Changing a nanobody against a Zmiz1 domain protein from Plectus sambesii

The target is the Zmiz1 N-terminal tetratricopeptide repeat domain-containing protein of Plectus sambesii, possibly just one domain of it: MSGATDPQTLFRHYAIVYMSLKDPVSFVNACRELIEWCSDVRAFQRSFEENLITTLRVVVTLAVTEGYDQLLGARLIACCHRSRDRLNAANAGE

The starting binder is this nanobody: DVQLQESGGGLVQAGGSLRLSCAASGSVDDLNAMGWWRQAPGKEREFVARITKEGVIKLADSVKGRFTISIDSAENTLALQMNRLKPEDTAVYYCFATSTDPYWGQGTQVTVSS

Structure prediction before any mutation:
């Protein structure tokens, strides 16, 4: 099983983040796991990057709306910016 | 895009009250929540309060019982009523709104003197 592009792995991260909204500690842990997974080189394939960006935007928006850890929010925002930069570079190359 | 314009900040003595306002314009129909974060000098931003489009309110523990959040949905204007203000409430208060992304106002200064 490829760790970077597995749809089941992406679904699991998404579900864990949503299930952790009631508990700040669990939310932080889910976000750390998502950030670590995002750092895998294979996560940056074009179509996968769009799904990743969507997931990160949801997580950032939830963190702002629910008042979770500002340092974690900053790290997620930086991760979103890096993913958008990679996506924009890929689109410009088309 | 959503534009947010804050108003109502200022200088007030401890124990006093202030009312902040935040007017939202642009693509406001897609907003899911509006609220406030604040940042004191030398500190990280701190969540204050938010209200969802369903009217569900969340307040930081440090302001419960003192602050009230409300929204006029027809005018998309958010209000934060701040009562029994303390010097610890001194900060720049930032309005936010969220849809698929967060949007931020420019900030308004609240200074509470002893």
């Amino acid at each position: 099983m490829s760790g970077a592009t597995d749809p089941q792995t992406l679904f699991r991260h998404y579900a864990i983040v949503y299930m952790s909204l009631k508990d700040p500690v669990s939310f932080v842990n889910a976000c750390r796991e998502l950030i670590e997974w995002c750092s895998d080189v294979r996560a940056f394939q074009r179509s996968f990057e769009e799904n990743l960006i969507t997931t990160l935007r949801v997580v950032v928006t939830l963190a702002v709306t629910e008042g979770y850890d500002q340092l974690l929010g900053a790290r997620l925002i930086a991760c979103c910016h890096r993913s958008r930069d990679r996506l924009n570079a890929a689109n410009a190359g088309e | 895009d959503v534009q947010l314009q804050e108003s109502g900040g200022g200088l007030v003595q401890a124990g006093g009250s202030l009312r902040l306002s935040c007017a939202a314009s642009g693509s406001v129909d897609d907003l899911n929540a509006m609220g406030w974060w604040r940042q004191a000098p030398g500190k990280e931003r701190e969540f204050v309060a938010r209200i969802t489009k369903e009217g569900v309110i969340k307040l930081a523990d440090s302001v419960k019982g003192r602050f009230t959040i409300s929204i006029d949905s027809a005018e998309n204007t958010l209000a934060l009523q701040m009562n029994r203000l303390k010097p610890e409430d001194t900060a720049v208060y930032y309005c936010f709104a969220t849809s698929t992304d967060p949007y931020w106002g420019q900030g308004t200064q609240v200074t509470v003197s002893s």

Numbering runs sequentially along each chain, with no antibody scheme. Nothing here is tested at the bench: all structures and effects on binding are a model's predictions.

The site is a largely helical stretch of the target from R57 to Q70, with G67 and Y68 in a loop. It presents a positive R57, a mostly nonpolar middle of V60, T61, V64 and T65, and a negative E66. The binder meets it with its CDR2 and CDR3 loops and with framework residues W37, R45, F47 and W104. Each design is compared with the baseline, the best design up to that point.

What happens when the binder takes V56D and S99Q together? V56, in CDR2, has no lasting contact with the target, and S99, in CDR3, only grazes target T61.

Result: The design ranks higher and becomes the baseline. D56 still has no stable partner and Q99 still only brushes T61, so the contacts do not explain the gain, and neither change can be credited alone.

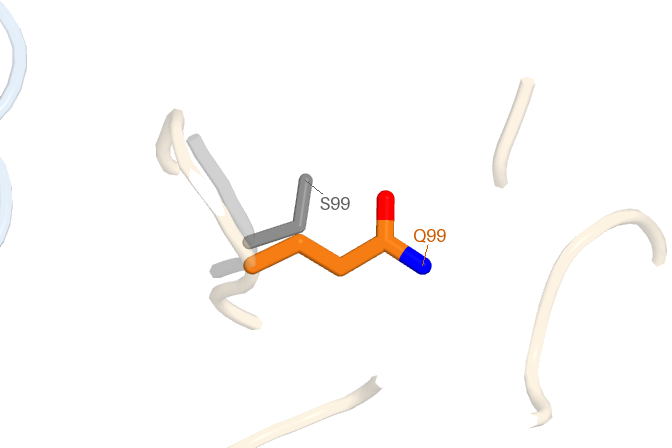
S99Q, with the old side chain gray and the new one orange; target residues, blue in these close-ups, are too distant to be drawn here. Here and below, any dashes link polar atoms that lie close in one sampled model; the description keeps to bonds found in a majority of the models.

How does T100N fare? Binder T100, in CDR3, hydrogen-bonds through its backbone to target T61.

Result: The change is predicted to be tolerated, scoring about level with the baseline, which stays. N100 makes the same bond, probably because a backbone contact asks little of the side chain.

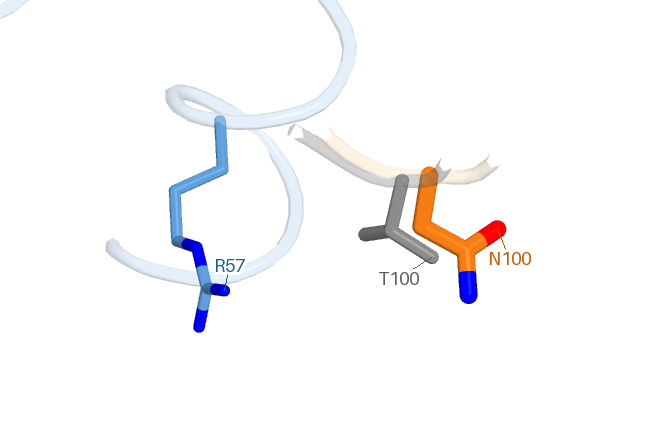
T100N, shown with target R57.

What about R50L in CDR2? Binder R50 lies against target T65, hydrogen-bonds to its backbone and forms a salt bridge with target E66.

Result: The design scores far below the baseline, and the model cannot place it reliably on the target. Leucine's side chain cannot hydrogen-bond, so it may leave the backbone of T65 without a partner.

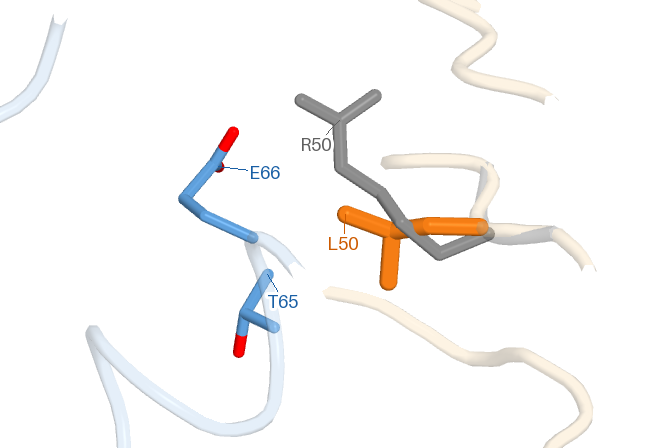
R50L laid onto the earlier design's pose, with target T65 and E66.

And R50K? Lysine keeps the positive charge of the arginine that contacts target T65 and E66.

Result: This design is much less likely to bind, by the model, and has no dependable pose. Charge alone is evidently not enough. Lysine may hold its polar tip in the wrong place for the T65 backbone.

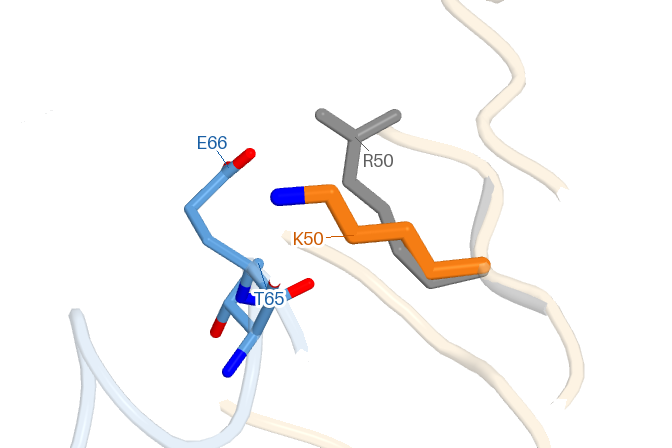
R50K superimposed on the earlier design's pose, beside target T65 and E66.

What do A33R and P102A do together? Binder A33, in CDR1, is only just in touch with target T65, while P102, in CDR3, rests on target T61 and V64.

Result: The pair is predicted to be very damaging, and no convincing complex emerges. Arginine might crowd the space near T65, or alanine might cover too little of V64. This design alone cannot separate the two.

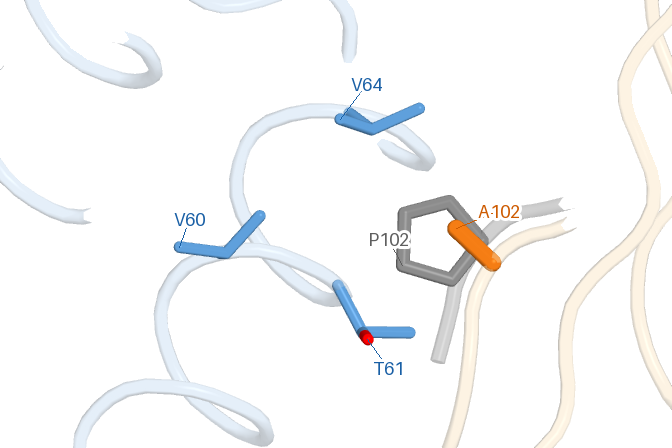
P102A placed on the earlier design's pose, with target V60, T61 and V64.

What follows from K58G? Binder K58, in CDR2, forms a salt bridge with target E66 and a hydrogen bond to that residue's backbone.

Result: The design ranks far lower, with its position on the target uncertain. Glycine has no side chain to offer either interaction, so the binder plausibly loses an anchor at E66.

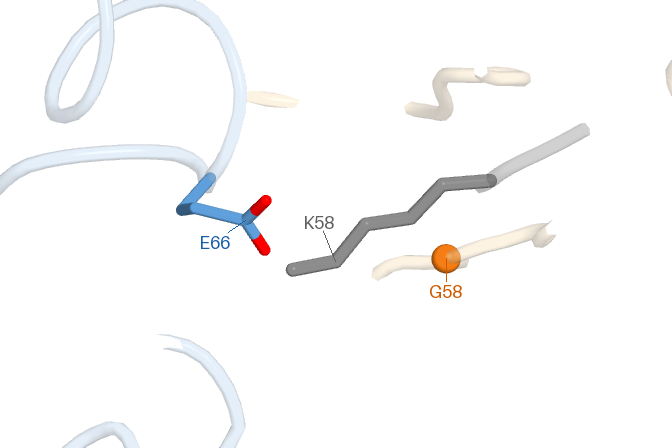
K58G, shown with target E66.

How does the CDR3 change T98L turn out? In the baseline, binder T98 sits against target T61.

Result: It scores far below the baseline, and the model settles on no pose. Leucine is longer than threonine and lacks its hydroxyl, so size, polarity or both may be at fault.

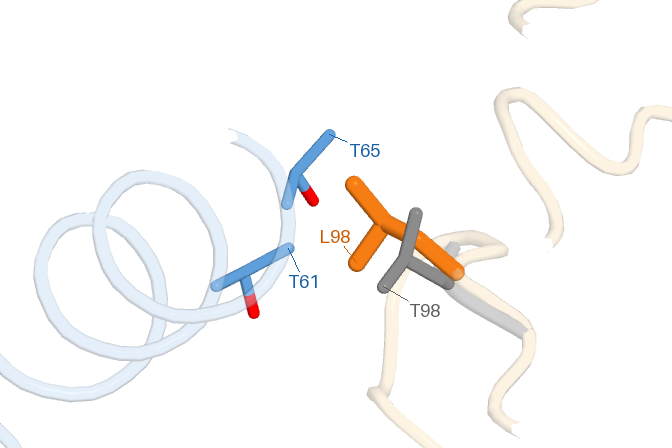
T98L laid onto the earlier design's pose, with target T61 and T65.

What does T100S do? It takes a methyl group from the binder residue whose backbone bonds to target T61.

Result: The design ranks about the same, and the baseline is unchanged. S100 keeps the bond. With threonine, asparagine and serine all alike, the position seems indifferent among small polar side chains.

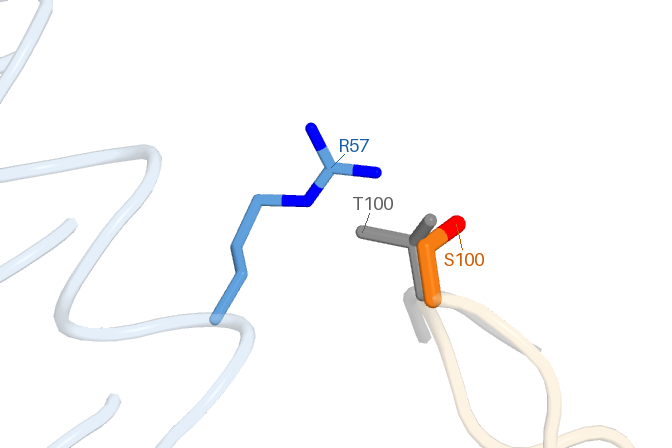
T100S, shown with target R57.

How about R50F? An aromatic ring replaces the binder arginine that reaches target T65 and E66.

Result: The change is predicted to be severely damaging, leaving no trustworthy pose. Like leucine, phenylalanine has no donor for the T65 backbone, and its rigid ring may also be hard to accommodate.

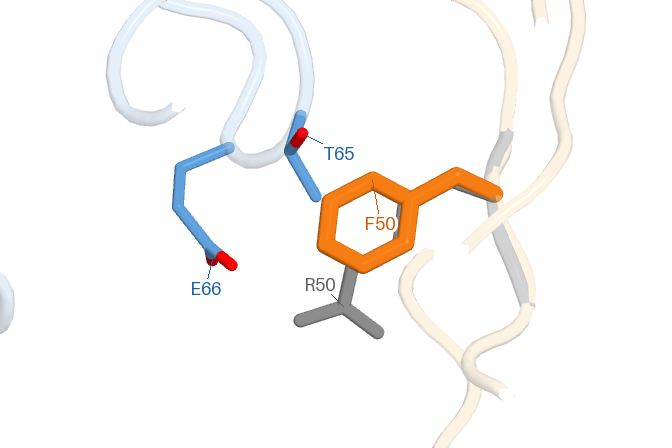
R50F overlaid on the earlier design's pose, with target T65 and E66.

What comes of K58R? The binder lysine that engages both the charge and the backbone of target E66 gives way to another positive residue.

Result: By the model, the design is far less likely to bind, and it cannot be docked with confidence. Since the charge is preserved, the likely issue is geometry: arginine ends in a broad, flat group where lysine has a compact amine.

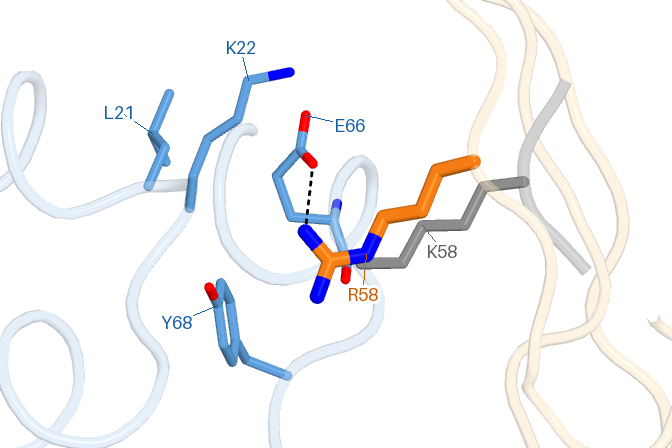
K58R, shown with target L21, K22, E66 and Y68.

What is the effect of F96S? Binder F96, in CDR3, lays its ring against target V64 and T65.

Result: The design ranks far lower and finds no reliable placement. Small, polar serine probably leaves a gap where the ring covered nonpolar surface in the middle of the site.

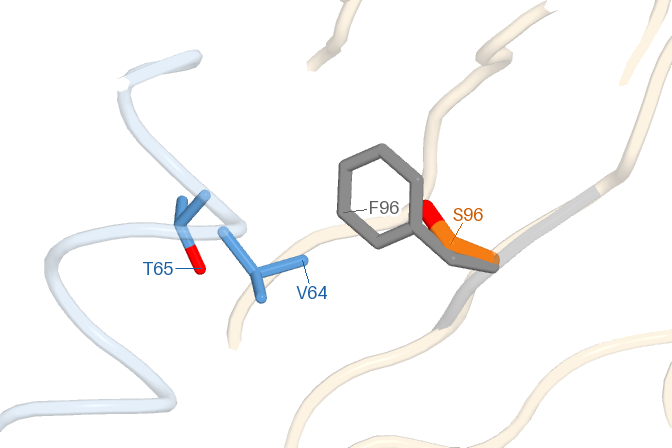
F96S set on the earlier design's pose, with target V64 and T65.

What does P102A do by itself? The binder's proline, as before, leans on target T61 and V64.

Result: It is predicted to be tolerated, scoring about even, and the baseline stays. A102 keeps only a faint touch with T61, so the proline ring appears dispensable. This points to A33R, alone or in combination, as the trouble in the earlier pair.

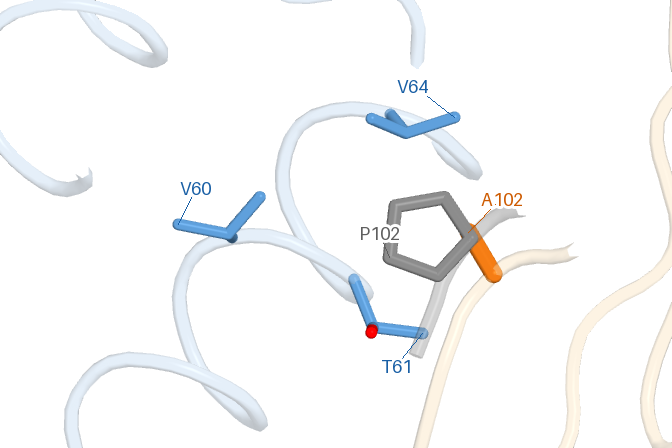
P102A, shown with target V60, T61 and V64.

And P102N? The binder position facing target T61 and V64 now receives an amide.

Result: The design scores far below the baseline, with no clear binding pose. As alanine is accepted, losing proline is unlikely to be the cause. More probably, a polar group pays a price for shedding water beside nonpolar V64.

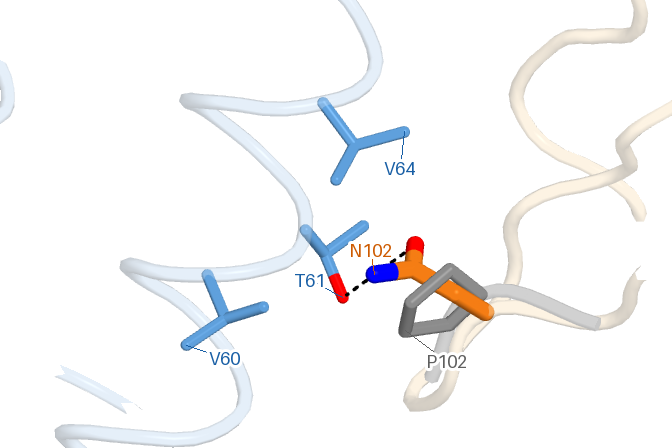
P102N, shown with target V60, T61 and V64.

How does D101L fare? Binder D101, in CDR3, forms a salt bridge with target R57.

Result: The change is predicted to be strongly damaging. The model still places the binder, with L101 lying against R57, but the salt bridge is gone. Nonpolar contact seems a poor substitute for pairing that charge.

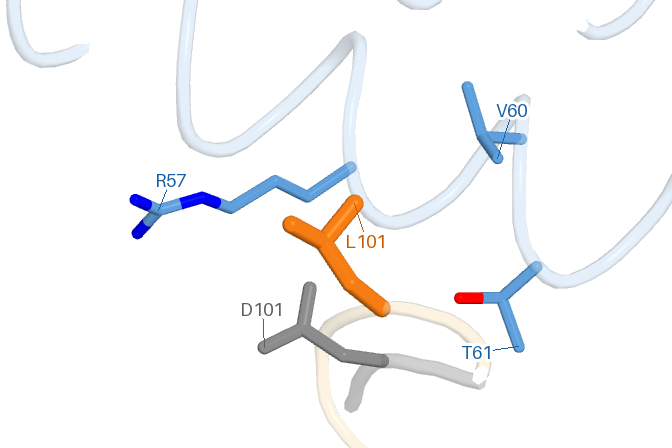
D101L, shown with target R57, V60 and T61.

What if R50K and P102A are combined? Binder R50 contacts target T65 and E66, and P102 contacts target T61 and V64.

Result: The design ranks far lower, without a credible pose. The single changes suggest that R50K is responsible, since it does the same alone while P102A is neutral.

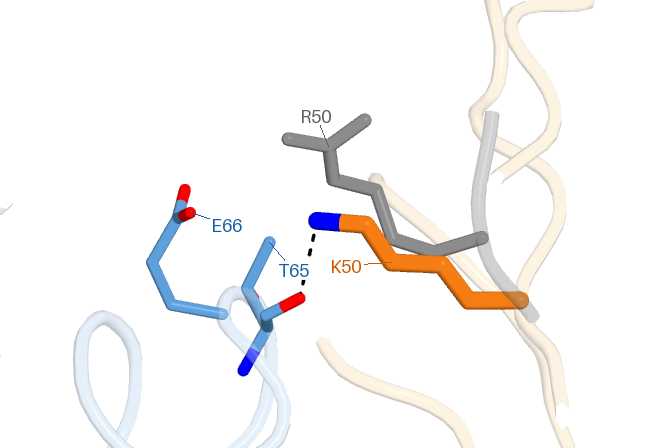
R50K, shown with target T65 and E66.

What about T98Y? Tyrosine keeps a hydroxyl, now on a ring, at the binder position that touches target T61.

Result: The model finds this design much less likely to bind and leaves its placement unresolved. Leucine and tyrosine differ in chemistry but are both larger than threonine, which suggests that space here is tight.

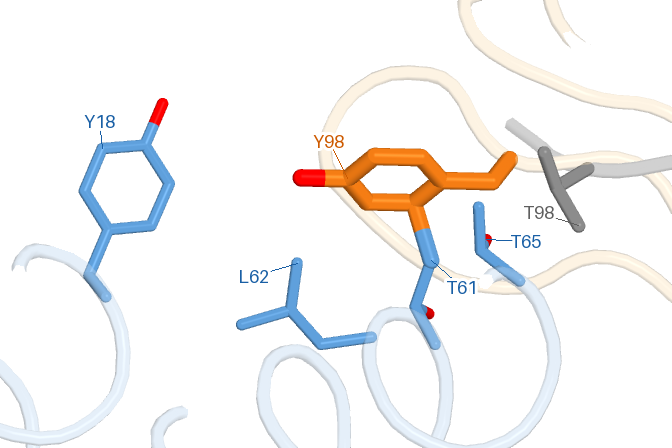
T98Y, shown with target Y18, T61, L62 and T65.

Where does P102V lead? A branched side chain replaces the binder proline resting on target T61 and V64.

Result: The change is predicted to be advantageous, and this design becomes the baseline. V102 touches T61 and V64 and also reaches target V60, although binder T100 loses its backbone bond to T61. Valine probably suits this nonpolar patch because it covers more than alanine without asparagine's polarity.

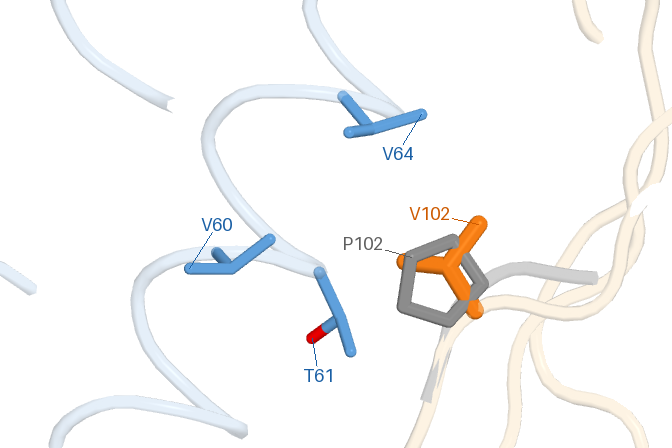
P102V, shown with target V60, T61 and V64.

What does K58R do with V102 in place? Binder K58 still has its salt bridge to target E66 and its hydrogen bond to that backbone.

Result: The design scores far below the baseline. This time there is a pose, in which R58 keeps both interactions and also presses against E66. The contacts do not explain the loss, but the preference for lysine holds in both backgrounds.

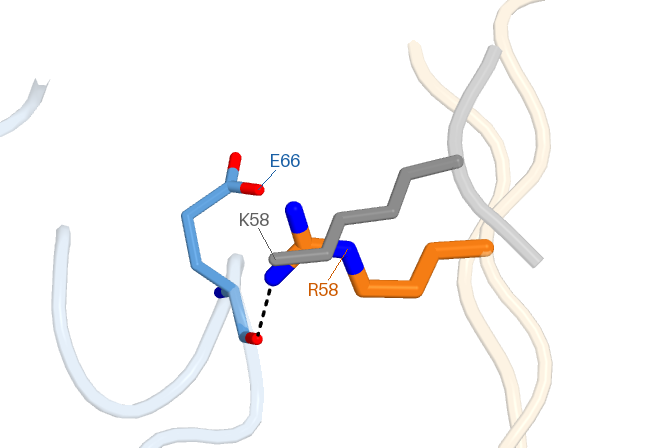
K58R, shown with target E66.

What happens with R50S? Binder R50 still touches target T65, bonds to its backbone and pairs with target E66.

Result: The design ranks higher and becomes the baseline. S50 gives up the salt bridge but keeps the contact with T65 and the bond to its backbone. Binder A33 now settles against T65, and K58 against E66. A well-placed hydrogen bond thus seems to matter more here than charge, and the small side chain may let its neighbours move closer. Serine is tried only alongside V102, whereas leucine, lysine and phenylalanine are tried without it, so the background may contribute.

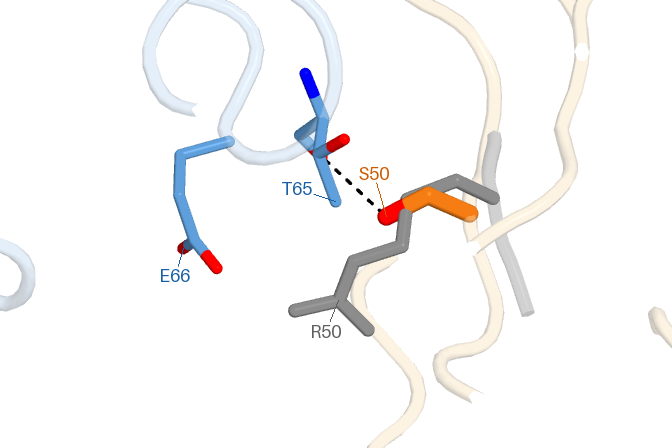
R50S, shown with target T65 and E66.

That last design is the best overall. It carries V56D, S99Q, P102V and R50S and ranks far higher than the start, with a moderately confident predicted interface. Its sequence is: DVQLQESGGGLVQAGGSLRLSCAASGSVDDLNAMGWWRQAPGKEREFVASITKEGDIKLADSVKGRFTISIDSAENTLALQMNRLKPEDTAVYYCFATQTDVYWGQGTQVTVSS

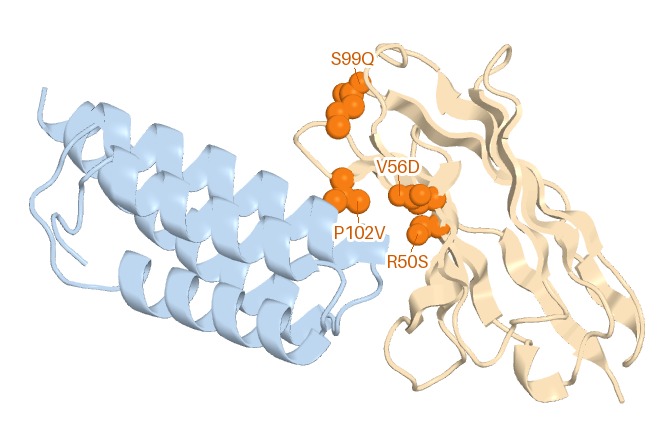
The final complex, with the target pale blue, the binder pale orange and the side chains that differ from the start as orange spheres.

So what does this target want from a binder? The predictions favor nonpolar cover for target T61, V64 and T65, supplied by the ring of binder F96, a compact T98 and a valine at 102. Binder W37 and W104 also lie against V64, with W37 bonding to its backbone, while F47 meets target G67 and R45 meets target Q70. These framework positions are never varied, so their tolerance is unknown.

On either side of that patch, the predictions favor matched charges: aspartate at binder 101 for target R57, and lysine specifically at binder 58 for target E66. Binder position 50 does best with a side chain able to hydrogen-bond to the T65 backbone, serine ranking above arginine when V102 is present. Position 100 accepts any of the small polar residues tried.

The predictions argue against larger side chains at binder 98 and probably at 33, serine at 96, asparagine at 102 and leucine at 101. They also disfavor leucine, phenylalanine or lysine at 50, and glycine or arginine at 58. Even a swap between lysine and arginine is predicted to be costly near E66, so matching the charge is no guarantee of a fit.